Engineer: How can a small helical binder cover a largely hydrophobic site, edged with arginines and exposed loop backbone, without burying polar groups unpaired? The target is an HTH hxlR-type domain-containing protein from Nocardioides.

Target sequence: MLLPSDPGRGVFHSRWDIEIIALGLMGECRFGDFQRRLGISRKVLSERLRQLVAEDFFERRLYQARPPRYEYRLTPKGKALRVAIAAMAAWVREWRPGLEDSWLIEPHE

Starting 69-residue minibinder: PSSSEEVFAALGIALNLYNEVLEALGEGYSKEEVYDLFKEAVEEFARENGDFGFAELFYALLDALFKEQ

Predicted structure:
Amino acid sequence: MLLPSDPGRGVFHSRWDIEIIALGLMGECRFGDFQRRLGISRKVLSERLRQLVAEDFFERRLYQARPPRYEYRLTPKGKALRVAIAAMAAWVREWRPGLEDSWLIEPHE
Amino acid sequence: PSSSEEVFAALGIALNLYNEVLEALGEGYSKEEVYDLFKEAVEEFARENGDFGFAELFYALLDALFKEQ
Repeated sequence: MLLPSDPGRGVFHSRWDIEIIALGLMGECRFGDFQRRLGISRKVLSERLRQLVAEDFFERRLYQARPPRYEYRLTPKGKALRVAIAAMAAWVREWRPGLEDSWLIEPHE
Repeated sequence: PSSSEEVFAALGIALNLYNEVLEALGEGYSKEEVYDLFKEAVEEFARENGDFGFAELFYALLDALFKEQ
């Protein structure tokens, strides 16, 4: 197997990517709810969601026509990360006590 | 000990590698082949970035994945 030439260049290069996926696993699907839970700017959230949709971890769905309103739902590819997200939370709890306060969200099973 | 920023960077890299593991399994690699294929990548990353416990994180992810199987 080839080693990564730039480990920071993968799809998941922002802490917000991990937390967005975790929120999706917990059932969040609305832009405003993601933004409120994460406390980040609309620009940052929009950029991360666009990338996650482009990589097929989320899909953008119209749920209201007038006015058009969209939600973001995890795809099967995105849901496949559930086990990793749970293990990461457990690892942070064991190895980095205190950091779990920054990890604000625990996924639903 | 690492800053929170460094820890989240490591988590992102581990998740990227985990996604590569899922792709390899979808291509028909066995559990043993996955461990062999990714062992060098994990150990090299941990060496280059200091001892964040990255190897332990990544192996914990693989163990969790294969426990589900």

Analyst: The structures here are models, so every effect on binding is a prediction too. Mutations are always in the binder, and the residues they touch are the target's. The starting design is our template until something outperforms it.

Engineer: The first trial is L15M, E44Y and F45N. In helix 1, L15 packs against target F12, L81 and M88; in helix 2, F45 meets P7 and E44 has no steady partner.

Analyst: Predicted affinity falls. M15 adds target I18 and I85, but N45 only grazes P7, and binder N19 leaves F57. Losing the aromatic cover over proline may contribute.

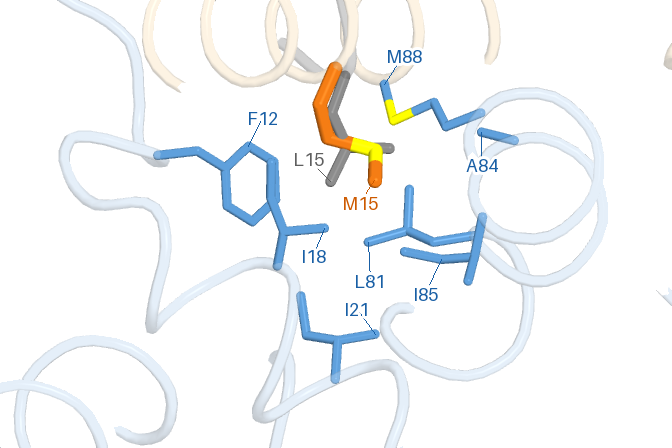
L15M near target F12, L81 and M88, with old side chains gray, new ones orange and target residues blue. In every panel, a dashed line is a polar contact in that particular model; the text counts only contacts that most of the models share.

Engineer: What about V7Q, F8Q and F52Y? V7 rests on target R96 and L99, F8 on R15 and W103, and F52 has no regular contact.

Analyst: A large predicted loss, with no reliable placement on the target. Glutamines probably make poor substitutes for two neighboring hydrophobic contacts.

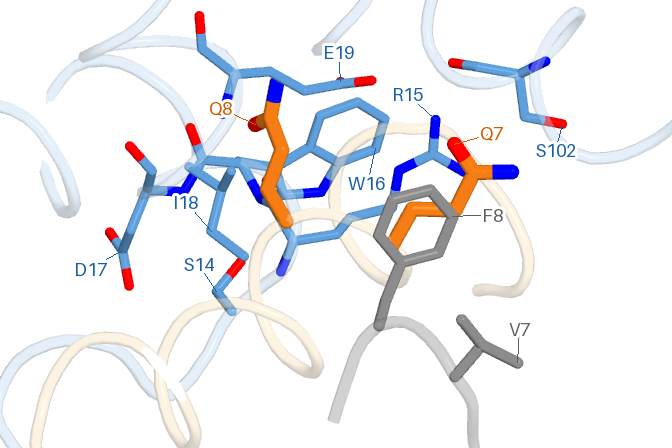
F8Q and V7Q, overlaid on the earlier pose, near target R15 and I18.

Engineer: And L15M with N19D and F38Y? L15 sits against target F12, L81 and M88, N19 against F57, and F38 holds nothing steadily.

Analyst: Predicted affinity drops sharply, and the binder's position becomes uncertain. A charge beside the target's phenylalanine could be costly to shield from water.

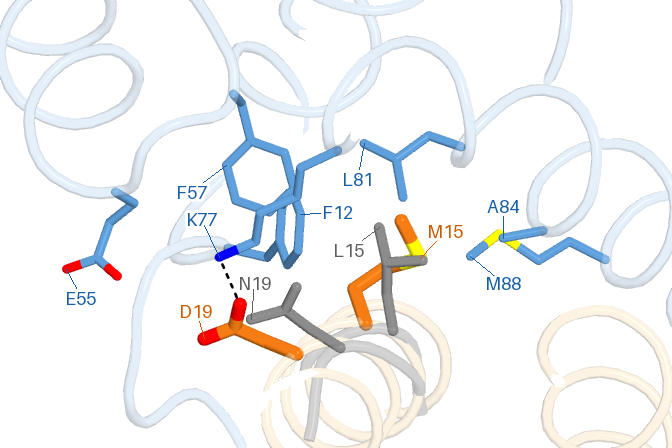
L15M and N19D near target F12, F57 and L81.

Engineer: Next come I13F, E44N and L61I. I13 touches target P7, E44 lacks a stable partner, and L61 in helix 3 covers A84, A87 and M88.

Analyst: This is expected to help, and it becomes the template. F13 spans target P7 and G8, I61 keeps the same partners, and binder G53 gains a backbone hydrogen bond to W91. A flat ring plausibly suits the proline-glycine stretch, though no mutation is tested alone.

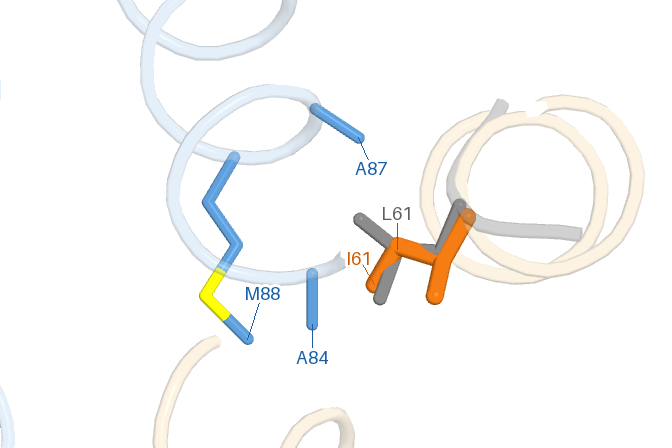
L61I beside target A84, A87 and M88.

Engineer: What of S4V, L15M and N16E? S4 brushes target L99, L15 meets F12, L81 and M88, and N16 hydrogen-bonds to the backbone of P7, V11 and F12.

Analyst: The variant is predicted to bind far more weakly, without a dependable pose. Asparagine's amide both donates and accepts hydrogen bonds; glutamate is longer and normally only accepts, so it probably mismatches that loop.

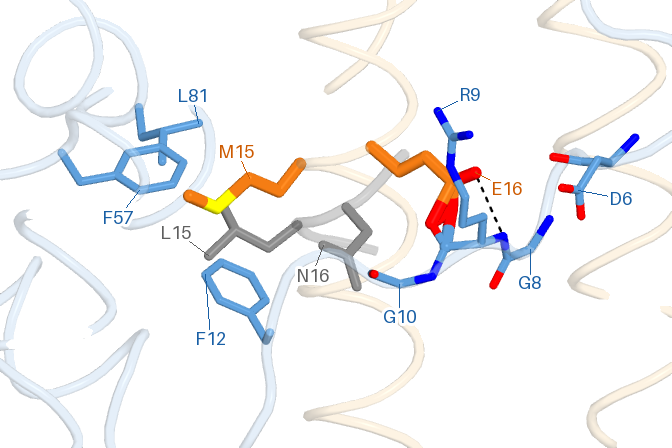
N16E and L15M near target G10, F12 and L81.

Engineer: Consider S4G, F8L, F13V and L22A. S4 skims target L99, F8 contacts R15 and L99, F13 covers P7 and G8, and L22 meets A80.

Analyst: These are expected to hurt badly, and no convincing complex emerges. Every side chain shrinks, probably thinning the packing, and glycine may loosen the helix.

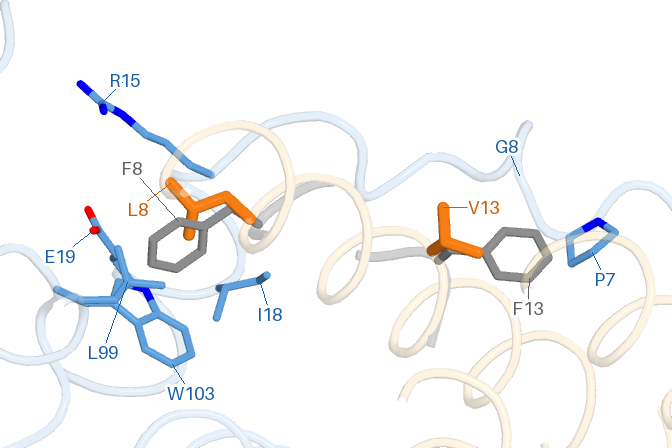
F8L and F13V near target P7, G8 and R15.

Engineer: How about F8I, N19T, E20L and L37K? F8 lies on target R15 and L99, N19 on F57, E20 on P4 and P7, and L37 on M1 and L3.

Analyst: Predicted affinity is lower. I8 meets target R15 and W103, and T19 adds F12, but L20 makes only glancing contacts and K37 loses L3. A looser hold on the target's N-terminal tail may explain it.

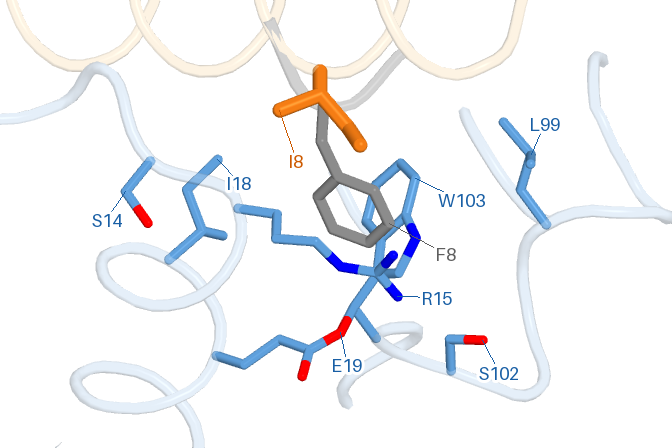
F8I near target R15, L99 and W103.

Engineer: And S4K, F8V and N19T? S4 hardly reaches target L99, F8 leans on R15 and L99, and N19 on F57.

Analyst: A predicted loss. V8 meets target R15 and W103, and T19 meets F12 and F57. K4 reaches W103 but brings positive charge close to R15, so repulsion is a plausible cause.

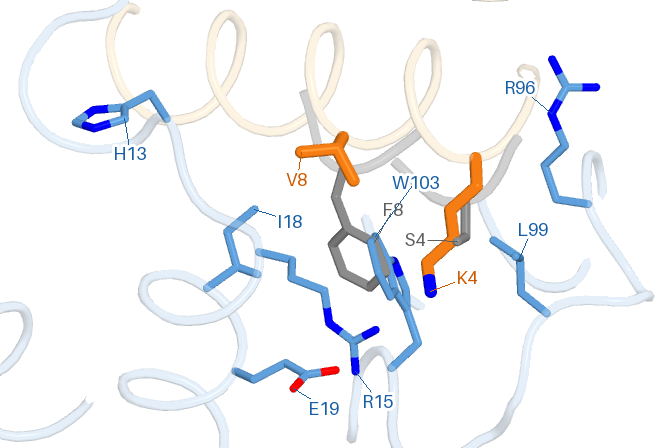
F8V and S4K near target R15 and W103.

Engineer: Now S2K, L11S, Y18H and L37F. S2 has no lasting contact. L11 packs against target M88, W91 and V92; Y18 against L81 and A84, hydrogen-bonding to A80's backbone; L37 against M1 and L3.

Analyst: Predicted affinity plunges, leaving no trustworthy pose. Serine at 11 is a likely culprit, being small and polar amid hydrophobic neighbors.

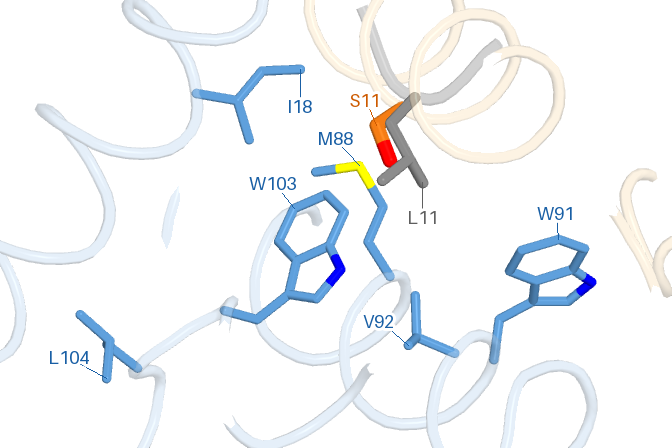
L11S among target M88, W91 and V92.

Engineer: What do G12S, L37M and E68R do? G12 grazes target F12 and I18, L37 contacts M1 and L3, and E68 forms a salt bridge with R82.

Analyst: They are expected to hurt. S12 still makes only light contact, while M37 and R68 have no steady partners. Charge reversal removes the bridge, which probably adds to the cost of releasing the tail.

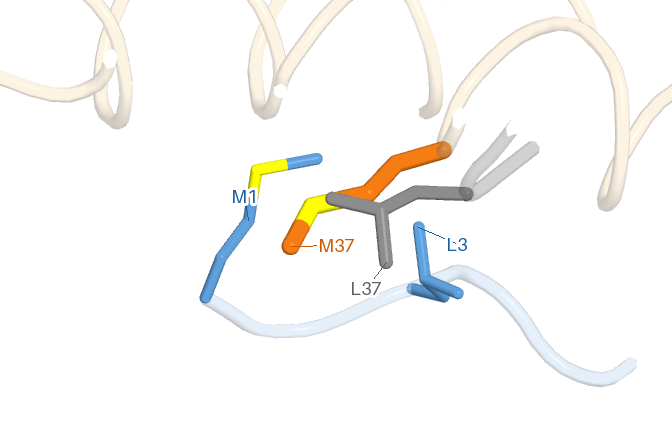
L37M near target M1 and L3.

Engineer: Take S3D, F8I, G53T and L57I. S3 brushes target R96, F8 meets R15 and L99, G53's backbone bonds to W91, and L57 packs against M88 and W91.

Analyst: Predicted affinity rises, so this is the new template. I8 keeps both partners, T53 and I57 pack on target W91, and D3 has no steady contact. Threonine may offer the indole surface that glycine lacks. F8I also appears in a predicted loss, so its own contribution is unclear.

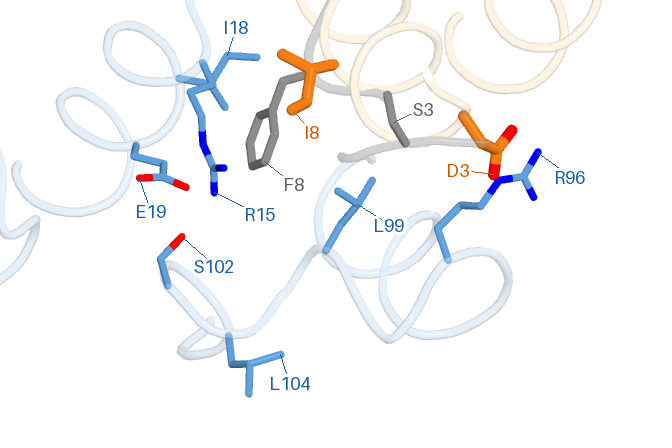
F8I and S3D near target R15, R96 and L99.

Engineer: What about L11T, E20L and A41Q? L11 touches target M88, V92 and W103, E20 hydrogen-bonds to S5, and A41 meets P4.

Analyst: A steep predicted loss, with the placement unresolved. As with serine, a short polar residue at 11 probably leaves the hydrophobic patch underfilled.

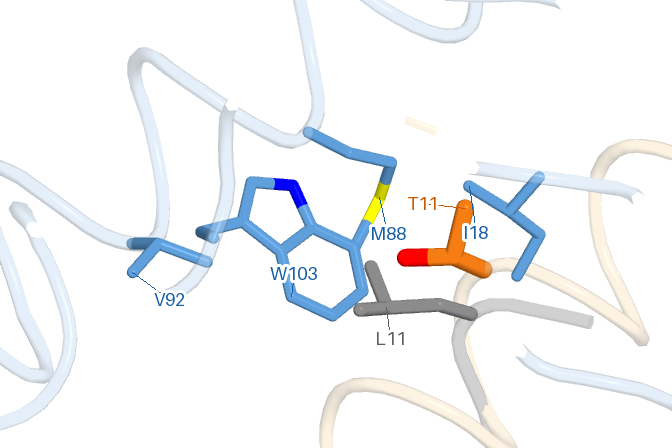
L11T among target M88, V92 and W103.

Engineer: Then E20F, L22I, F38Y and F54I? E20 bonds to target S5, while L22 rests on A80, F38 on P4 and F54 on P7.

Analyst: Predicted affinity is much lower. F20 covers target L3, P4 and P7, but I22 scarcely reaches A80, and Y38 and I54 lose steady contact. The new ring apparently cannot offset those losses.

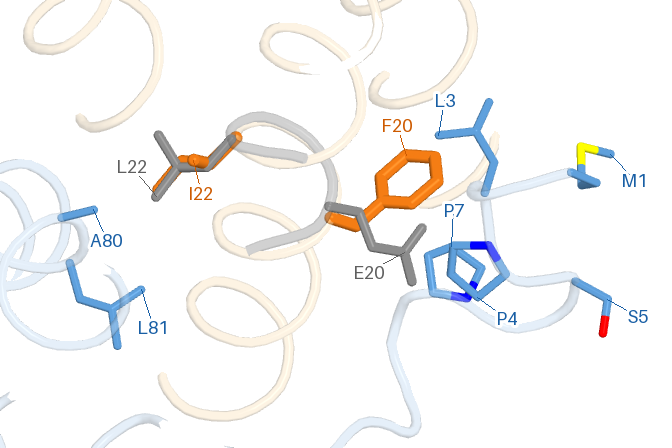
E20F and L22I near target P4, P7 and A80.

Engineer: Suppose Y18F, L22S, E56A and I57V. Y18 contacts target L81 and A84, L22 contacts A80, and I57 meets W91, which E56 just brushes.

Analyst: This is predicted to bind much more weakly. The binder shifts, with F18 and V57 gaining neighbors while S22 and A56 disengage. Binder L11 also loses target V92, suggesting a poorer overall fit.

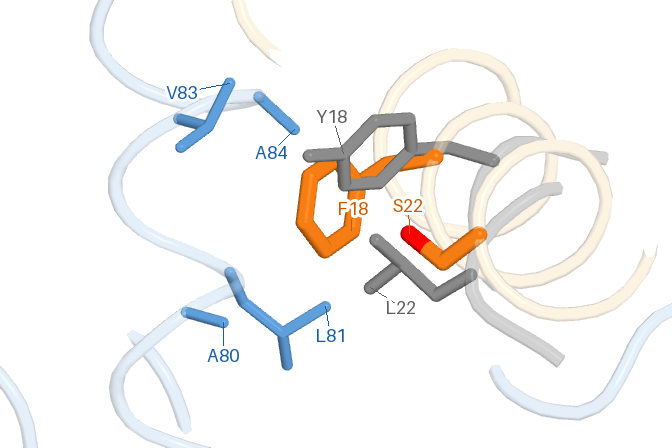
Y18F and L22S near target A80, L81 and A84.

Engineer: And G12L, N19T and A41Q? G12 barely reaches target F12 and I18, N19 touches F57, and A41 touches P4.

Analyst: A predicted gain, carried forward as the template. L12 packs against target F12, H13, S14 and I18, T19 moves to F12, and Q41 meets L3. Leucine probably fills space that glycine leaves empty, and it favors helices. The other two mutations also appear in predicted losses.

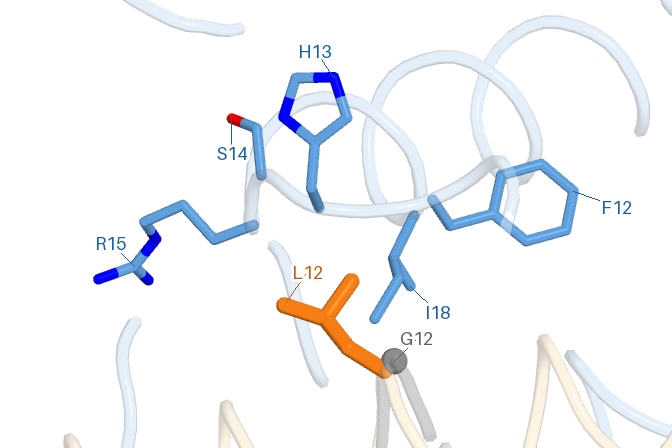
G12L beside target F12, H13, S14 and I18.

Engineer: What follows from L12A, L37S, F38L and E68F? L12 covers target F12, H13, S14 and I18. L37 meets L2, F38 grazes it, and E68 pairs with R82 and touches V83.

Analyst: Predicted affinity falls. A12 keeps only target F12, S37 skims M1, and F68 retains V83 without the bridge. L38 gains M1 and L3, apparently too little compensation. This fits a need for bulk at 12.

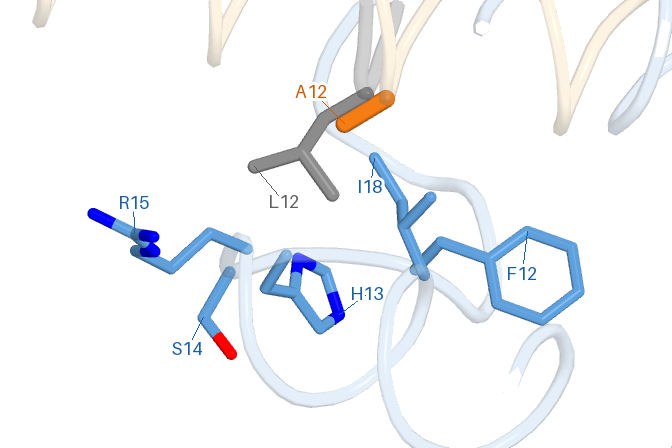
L12A beside target F12, H13, S14 and I18.

Engineer: How do I8M, L22D and L65Q fare? I8 packs against target R15 and W103, L22 against A80, and L65 lightly touches V83.

Analyst: They are expected to hurt greatly. M8 loses target W103, and neither D22 nor Q65 holds a contact. Polar replacements probably uncover the hydrophobic edge around A80 and V83.

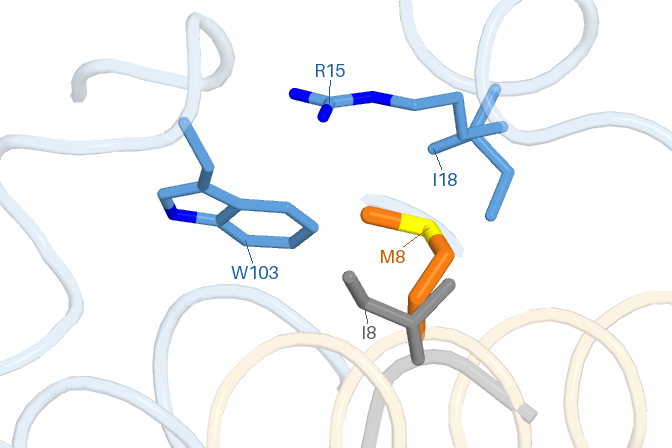
I8M near target R15 and W103.

Engineer: Consider L11Y, K31L and L37K. L11 sits against target M88, V92 and W103, K31 has no consistent partner, and L37 meets L2.

Analyst: Predicted affinity is far lower. Y11 trades target W103 for I18 and L104 and hydrogen-bonds to the backbone of M88 and A89, while K37 only grazes M1. The contacts don't clearly explain so large a drop, though tyrosine may crowd the patch.

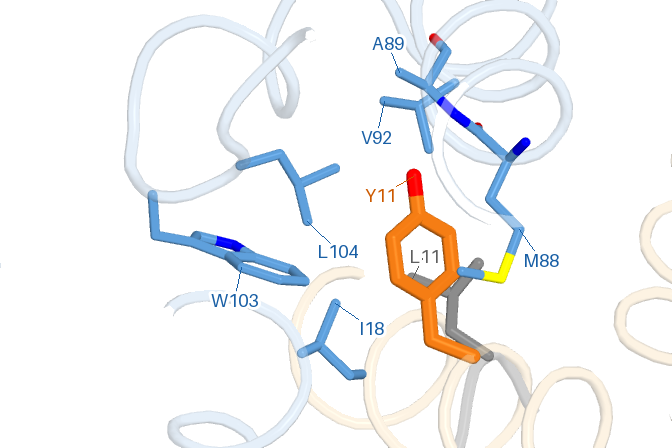
L11Y near target M88, A89 and V92.

Engineer: And L15M, Y18W and E56S? L15 contacts target F12, I85 and M88, Y18 contacts L81 and A84, and E56 lies on W91.

Analyst: A large predicted loss. M15 adds target I18 and L81, W18 bonds to A80's backbone, and S56 bonds to W91. Binder F13 and I61 lose P7 and M88, respectively, so the new shapes may disturb packing elsewhere.

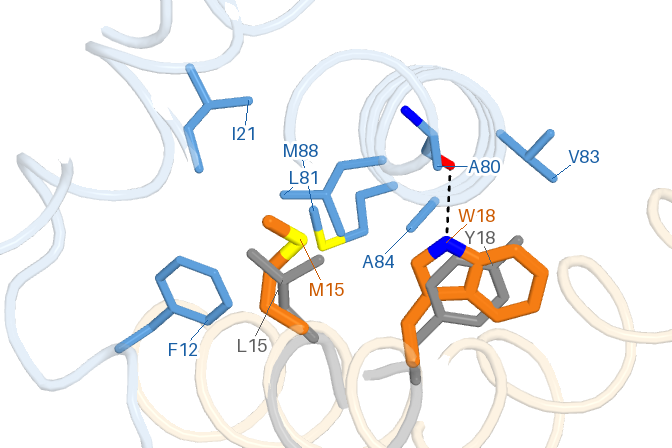
L15M and Y18W near target F12, A80 and L81.

Engineer: Which design comes out best?

Analyst: The template combining I13F, E44N and L61I; S3D, F8I, G53T and L57I; and G12L, N19T and A41Q. It is predicted to bind far more tightly than the start, with a confidently modeled interface.

Final sequence: PSDSEEVIAALLFALNLYTEVLEALGEGYSKEEVYDLFKEQVENFARENGDFTFAEIFYAILDALFKEQ

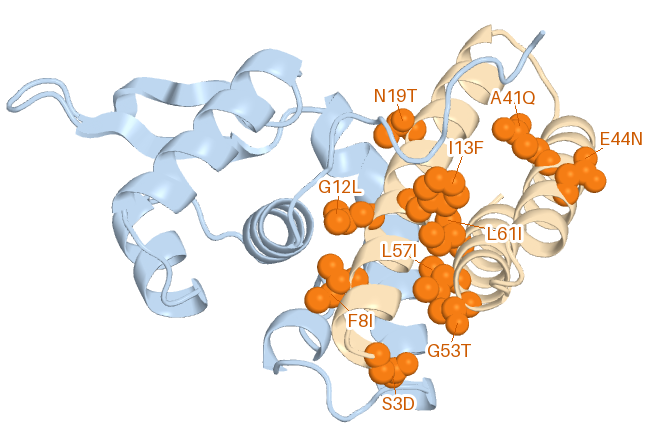
The final complex, with the target pale blue, the binder pale orange and side chains differing from the start as orange spheres.

Engineer: What does this target want from a binder?

Analyst: The predictions favor a hydrophobic face on helix 1: V7 and I8 toward target L99 and W103, leucines at 11 and 15 around M88, and L12 filling the space by F12 and I18. F13 covers target P7, Y18 and L22 cover the A80 to A84 stretch, and N16's amide pairs with loop backbone.

Elsewhere they favor L37 against the target's tail, T53, E56 and I57 around W91, and I61 on A84 and M88. At the edges, acidic D3 and E68 pair with target R96 and R82 in the final model.

With the caveat that mutations always come in groups, the predictions argue against small polar residues or tyrosine at 11, methionine at 15, glutamate at 16, shrinking L22, and positive charge near the target's arginines. Extra contacts at one position do not guarantee a predicted gain.